User: A tryptophan sits on a helix at this site of the hydroxynaphthalene reductase-like protein Arp2 from Metarhizium. How does my minibinder meet it?

Target: MATNTVYVITGGNRGIGLGLVKSLLARPSTTVIASVRNREAAASLEAEDVSLGAGSQLHVAILDFSLAMPPAEMLEAIEAATAVDHIDVLINNAGSCPPMSIATQTSAEDMRAAFKTNTIAPLMVFQALWPLLQRAKTGASKVIMVTSTQGGAQGG

Starting binder: DEVERSFRELERRLSDGSAGDDVPIDSDDLDDDDVHRAILILLMFAREPVRVRLRLRDGRRFEIDIVV

Backbone model:
Amino acid sequence: MATNTVYVITGGNRGIGLGLVKSLLARPSTTVIASVRNREAAASLEAEDVSLGAGSQLHVAILDFSLAMPPAEMLEAIEAATAVDHIDVLINNAGSCPPMSIATQTSAEDMRAAFKTNTIAPLMVFQALWPLLQRAKTGASKVIMVTSTQGGAQGG
Amino acid sequence: DEVERSFRELERRLSDGSAGDDVPIDSDDLDDDDVHRAILILLMFAREPVRVRLRLRDGRRFEIDIVV
Repeated sequence: MATNTVYVITGGNRGIGLGLVKSLLARPSTTVIASVRNREAAASLEAEDVSLGAGSQLHVAILDFSLAMPPAEMLEAIEAATAVDHIDVLINNAGSCPPMSIATQTSAEDMRAAFKTNTIAPLMVFQALWPLLQRAKTGASKVIMVTSTQGGAQGG
Repeated sequence: DEVERSFRELERRLSDGSAGDDVPIDSDDLDDDDVHRAILILLMFAREPVRVRLRLRDGRRFEIDIVV
């Protein structure tokens, strides 16, 4: 088996995303493409002390999840970070928070902005990466959505 | 029609907490747009960890997981 399992993780430079990046890279034969918003975040991630499993690789892509970034530019950013020909697992971690308490606070405009950030951006990432997800080597593609605002989670 | 019924049922079960933790979509006529639709429904209505499994009409499979 010569082919690495390929993960794309959005928001990989802190929090849950960084933990996932480190955990996956410790496995053998695993490629992780982590997205970050800007060069400062990229430098921070590249400076992290990460134990790499045999044959595993980290690549960092700069993706701005504003709704102005077209899917073709997102795909180009991933391809510029590394020459992968497939993605097995997409982990949507950045901006994946459902707007569970917005109704008590806000104008319709604020609610639309929260919806765009928390729902539309993960869909746009999926659309951009669809050509690579269709070519998964495992015979099934996985899309994982990480949420950070489950009602009971913070009360723990 | 069958696809639409399946997604309405998924939404209802997610909203009232009766979906369980692993939900196959009961239809064999799904296409790429239906994967996008499943992602949207999960983002809007899932309140607990859940996996939704889809089989597209071209035979490919997708699994969509909500995790904490």

Advisor: That is W130, touched by binder D32 and F62. The binder's second helix lies against target L123, F126 and M145, while its third strand pairs with the target strand from S141 to T147. Numbers above 68 always belong to the target. The structures are predictions, and every verdict on binding is computed from their interfaces rather than measured.

User: What does the replacement E63Q do?

Advisor: E63, on the third strand, makes backbone hydrogen bonds with S141 and V143. The mutant ranks about level with the start, which stays. Q63 pairs with T147 in a different pose, so a similar rank can conceal a different arrangement.

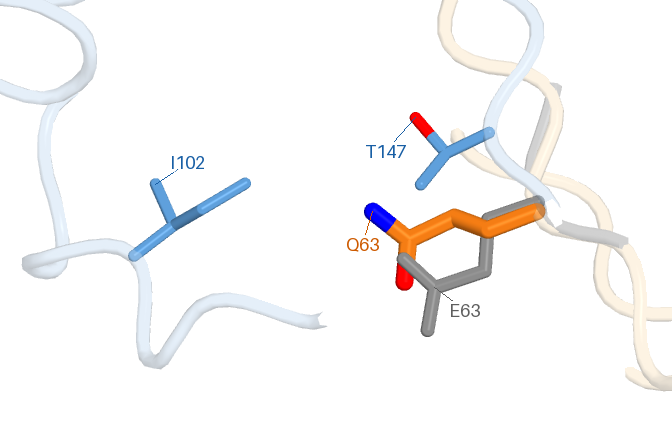
E63Q near target I102 and T147, with the old side chain overlaid in gray, the new one orange and target residues blue. These views use one predicted model apiece and draw its polar contacts as dashes; the text counts only contacts that most of the models share.

User: And V68Q?

Advisor: V68, the binder's last residue, only grazes T147. This mutant ranks better and becomes the best design so far. Q68 also just brushes T147, but neighboring V67 gains a backbone hydrogen bond to it. A polar end may suit this loosely contacted position.

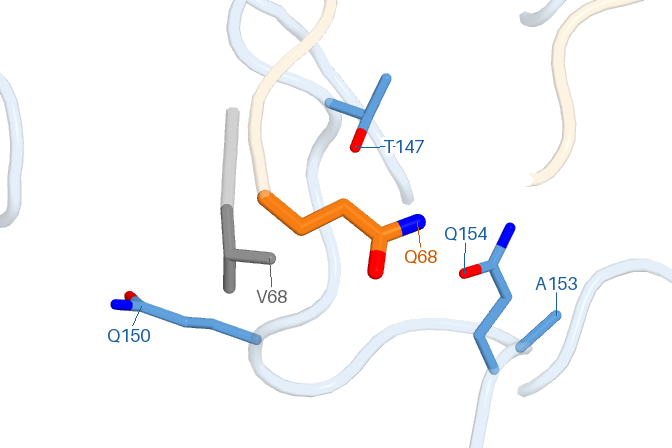
V68Q beside target T147, Q150, A153 and Q154.

User: What about shortening it with Q68N?

Advisor: Q68 has only that glancing contact. The ranking hardly moves, so glutamine stays. N68 hydrogen-bonds to T147, and D32 to W130, showing that extra hydrogen bonds need not improve a prediction.

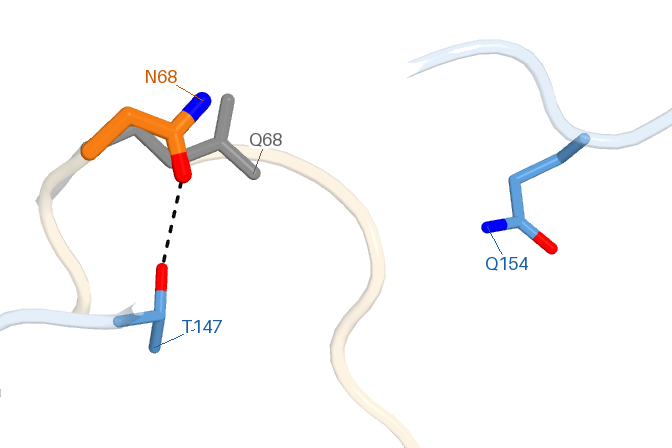
Q68N with target T147 and Q154.

User: How does R51Q fare?

Advisor: R51, on the second strand, sits near the similarly charged K142. The mutant scores about the same and is set aside. Q51 has no lasting target contact, while I39 picks up V143. Any charge repulsion there seems minor.

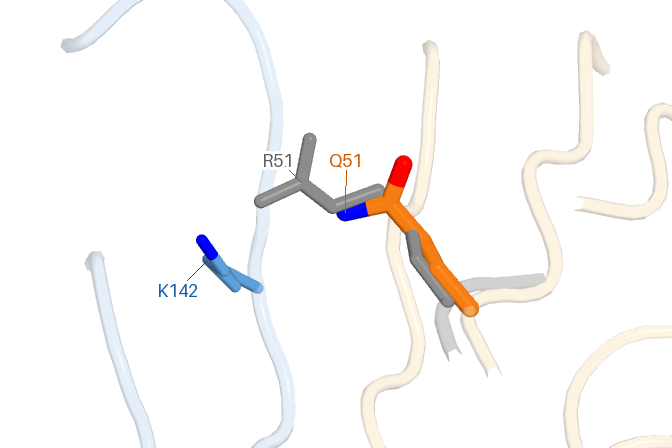
R51Q near target K142.

User: What happens with V67N?

Advisor: V67 rests against I144 and V146, and its backbone pairs with M145 and T147. The mutant is a far poorer predicted binder and is dropped. No reliable pose emerges. Asparagine is polar and less suited to strands than valine, so it probably undermines both packing and pairing.

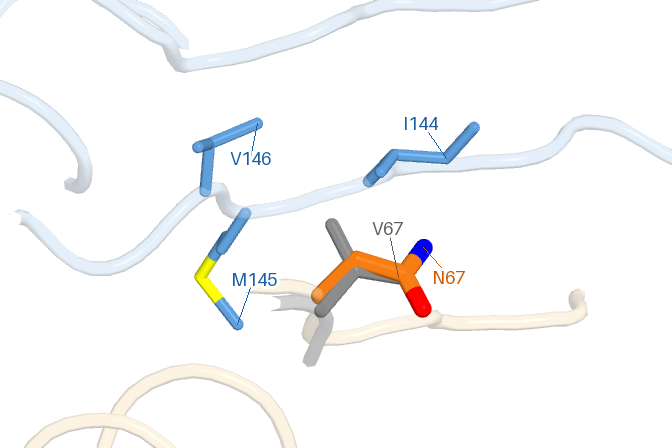
V67N overlaid on the earlier pose beside target I144, M145 and V146.

User: And D32Q, next to the tryptophan?

Advisor: D32, on the second helix, leans on W130. The mutant scores far above the best design so far and takes its place. Q32 both packs against W130 and hydrogen-bonds to it. Binder L56 now reaches W130, H36 trades W130 for L123, and R60 bonds to the backbone of Q134. A longer, uncharged side chain plausibly sits more comfortably against the aromatic ring.

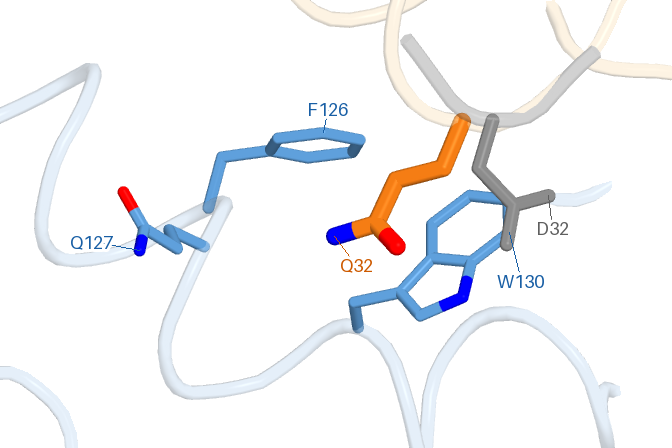
D32Q with target F126, Q127 and W130.

User: What if Q32D, H36I, E48R and V67F come together?

Advisor: Q32 engages W130, H36 touches L123 and F126, V67 touches I144 and V146, and loop residue E48 has no steady partner. The combination ranks far worse and is discarded. D32 lacks the W130 hydrogen bond, I36 loses L123, F67 loses V146, and R48 stays free. The L56 contact and two R60 hydrogen bonds also go. Restoring aspartate probably contributes, but the blame cannot be apportioned.

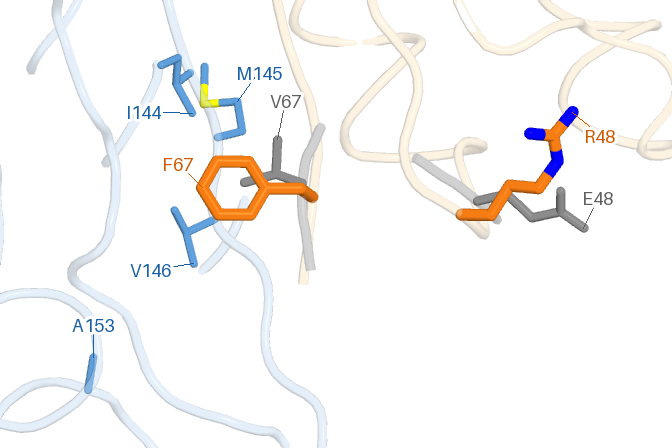
V67F and E48R, shown with target I144, M145, V146 and A153.

User: What does A46R do?

Advisor: A46 sits in a loop with no regular target contact. Arginine is expected to hurt, so alanine remains. R46 bonds to the backbone of N118 and touches T147, and I39 gains V143. These added contacts do not explain the decline.

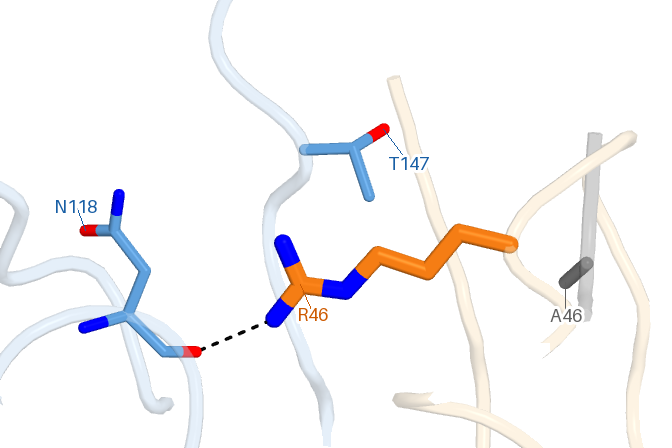
A46R beside target N118 and T147.

User: How about F45Y?

Advisor: F45 is on the second helix but has no consistent contact with the target. The result is roughly a tie, and phenylalanine stays. I39 again gains V143, while Y45 remains unengaged, so its hydroxyl presumably has little to contribute.

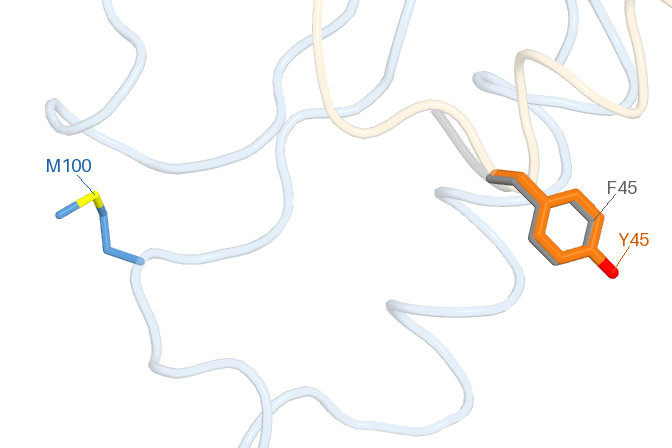
F45Y with target M100.

User: And L43N, on the same helix?

Advisor: L43 nestles among C97, T119, P122 and M145. This mutant underperforms in silico and is not kept. N43 hydrogen-bonds to T119 and the backbone of N118, but packs only against M145, which binder I64 stops touching. Polar bonds apparently cannot make up for leucine's hydrophobic fit.

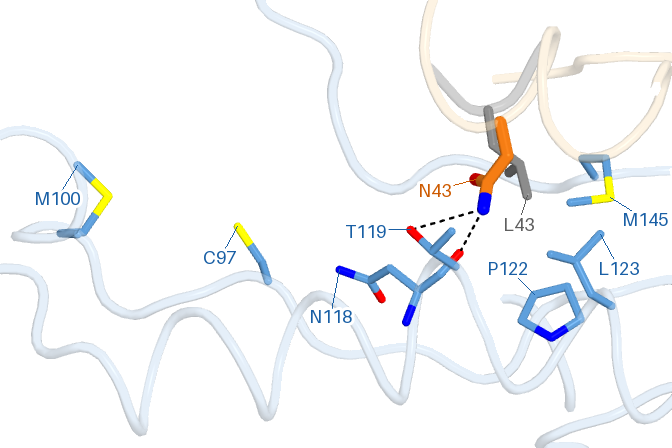
L43N among target C97, N118, T119, P122 and M145.

User: What comes of I66Y?

Advisor: I66, on the third strand, lies against M145 and T147. The mutant scores below the best design so far, so isoleucine stays. Y66 keeps only T147. Although Q68 gains packing there, a V67 hydrogen bond to T147 and one from R60 to S141 disappear. The bulky ring may disturb how the strand sits.

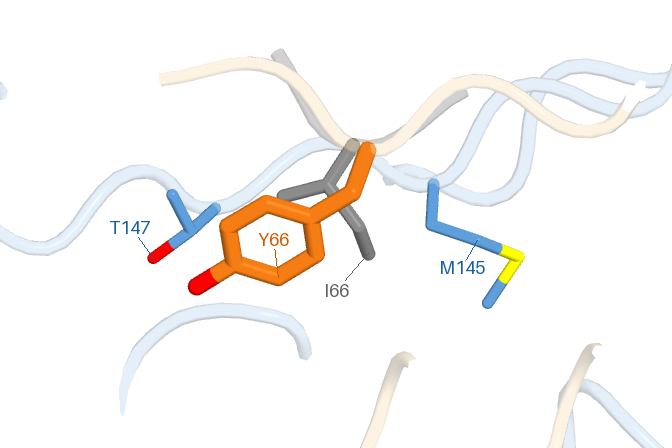
I66Y beside target M145 and T147.

User: What about I39E, L40V, R47Q and L56P together?

Advisor: I39 contacts L123, F126 and M145, L40 contacts F115 and L123, and L56 meets W130. Loop residue R47 has no stable partner. The mutant ranks far worse and is rejected, with no dependable pose to inspect. A charge in the hydrophobic patch and a proline in the second strand are both plausible causes, though neither is tested alone.

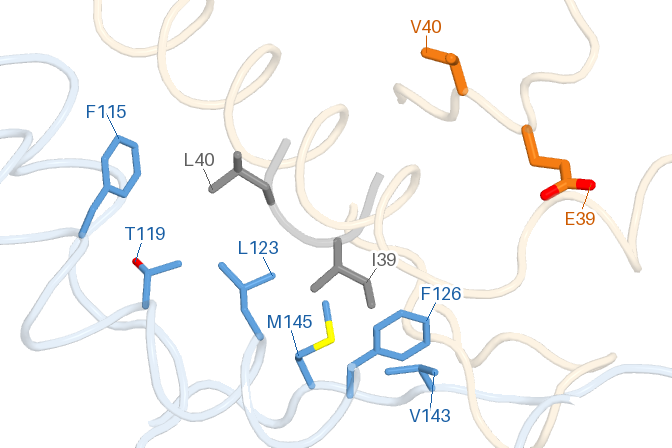
I39E and L40V overlaid on the earlier pose near target F115, L123, F126 and M145.

User: And D1S, L40F, D65T and I66L together?

Advisor: D1 makes no steady contact, L40 touches F115 and L123, and I66 touches M145 and T147. D65 pairs with V143 and M145 and rests on I144. This mutant outperforms the best design so far in silico, and all four replacements carry forward. S1 stays free, F40 keeps L123, T65 keeps its backbone pairing, and L66 keeps T147, while I39 gains V143. The replaced residues actually shed contacts, so these do not explain the gain. Threonine's preference for strands might help, but no single replacement can take the credit.

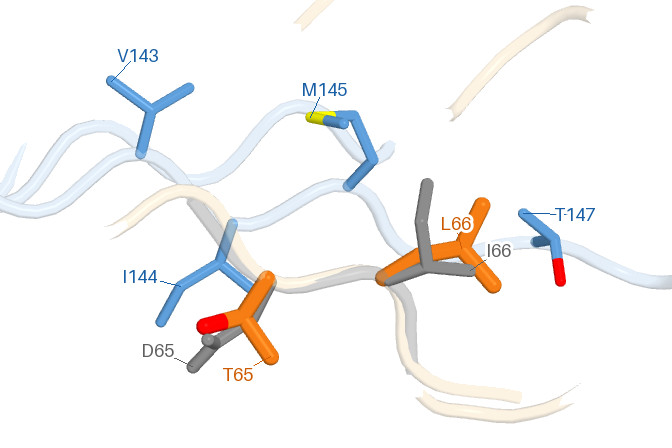
D65T and I66L along target V143, I144, M145 and T147.

User: How does R60Y do?

Advisor: R60, on the third strand, skims Q134 and the stretch from A136 to S141. The mutant is a poorer predicted binder, so arginine stays. The binder adopts another pose, with Y60 against Q150. A flexible, charged side chain may suit the original location despite its light contacts.

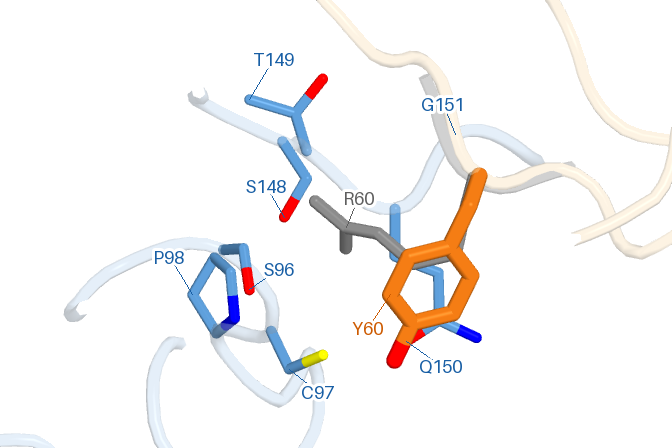
R60Y near target S148, T149 and Q150.

User: What does E63Q do in this background?

Advisor: E63 pairs with S141 and V143 and now also lies against A140 and K142. Here the replacement ranks worse and is left out. Q63 again pairs with T147 in a different pose. Glutamate near K142 may favor the original strand alignment, and the earlier tie suggests that this alignment is worth more in the present design.

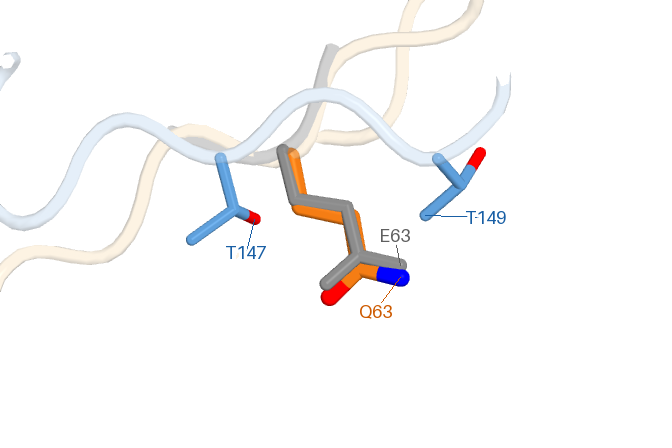
E63Q with target T147 and T149.

User: What about combining I39T, L43P, R60F and V67A?

Advisor: I39 touches L123, F126, V143 and M145, and L43 touches T119, P122 and M145. R60 skims the loop around G139, while V67 pairs with the target strand and contacts V146. The mutant scores far below the best design so far and is dropped. It cannot be placed with confidence. Smaller side chains and a proline within the helix probably erode the interface, though their effects cannot be separated.

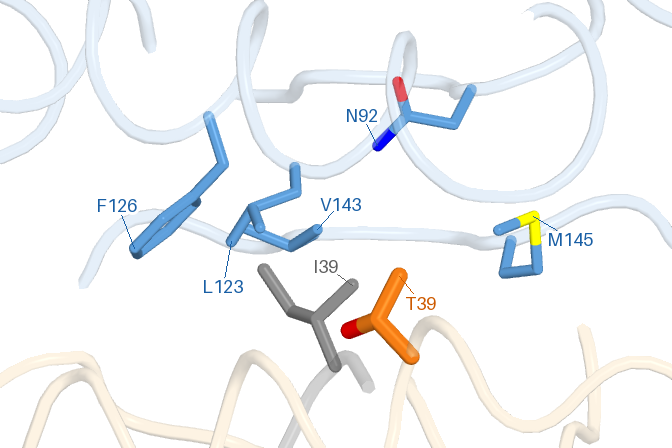
I39T with target L123, F126, V143 and M145.

User: And I39M, R60H, F62L and E63K?

Advisor: I39 and R60 sit as just described. F62 lies against F126, W130, L133 and S141, and E63 pairs with the strand beside K142. This mutant underperforms by a wide margin in silico and is not adopted. The pose shifts: M39 meets target L20, H60 bonds to Q150, L62 meets target I16 and S148, and K63 pairs with T147. Helix contacts with W130 and L123 are lost. Removing the aromatic ring or reversing the charge near K142 could each contribute.

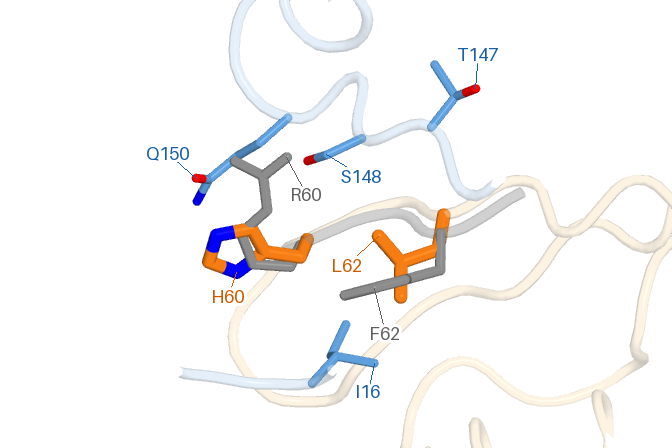
R60H and F62L near target I16, T147, S148 and Q150.

User: What does Q32R do?

Advisor: Q32 packs against W130 and hydrogen-bonds to it. Arginine ranks about equally, so glutamine stays. R32 lies against F126 and W130 without that bond, and H36 loses its bond to the backbone of L123. This suggests that glutamine's advantage over aspartate comes more from reach, or the absence of negative charge, than from the hydrogen bond.

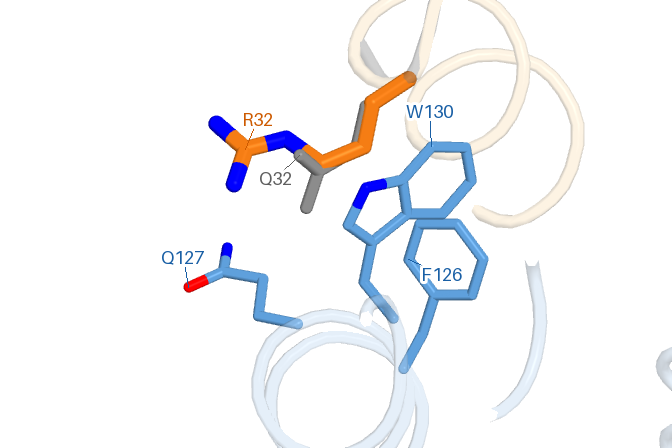
Q32R beside target F126, Q127 and W130.

User: Which design ranks highest overall?

Advisor: The one carrying D1S, D32Q, L40F, D65T, I66L and V68Q. It ranks far better than the start, and its interface is predicted with confidence.

Its sequence: SEVERSFRELERRLSDGSAGDDVPIDSDDLDQDDVHRAIFILLMFAREPVRVRLRLRDGRRFEITLVQ

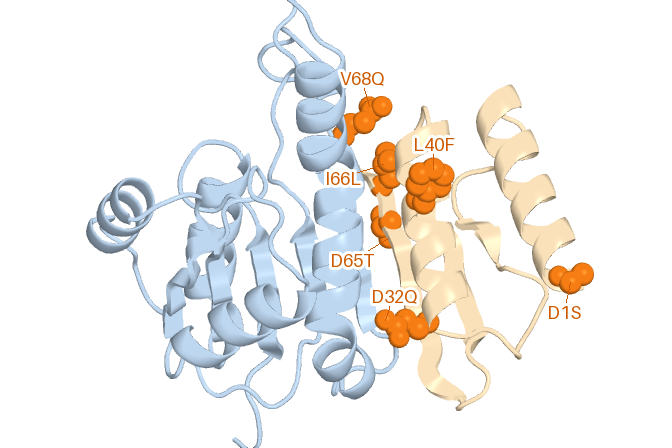
The whole final complex, with the target pale blue, the binder pale orange and side chains that differ from the start as orange spheres.

User: What does this target want from a binder?

Advisor: The predictions favor a helix that presents hydrophobic side chains to P122, L123, F126 and M145. Binder I39 and L43 sit at its center, supported by V35, H36, F40 and L42. Around W130, they favor a long side chain at position 32, glutamine or arginine rather than aspartate, with L56 and the aromatic F62 alongside.

They also favor a strand, binder residues 61 to 67, paired with target S141 to T147. The best version keeps R60 and E63, has hydrophobic I64, L66 and V67 along with T65, and ends in an amide at position 68.

The single replacements to avoid are asparagine at 43 or 67, tyrosine at 60 or 66, arginine at 46 and, in the improved design, glutamine at 63. Prolines in the helix or strands and a charge at 39 also look unfavorable, though that evidence comes only from combined mutants. Overall, preserving hydrophobic packing and strand alignment is expected to matter more than adding hydrogen bonds.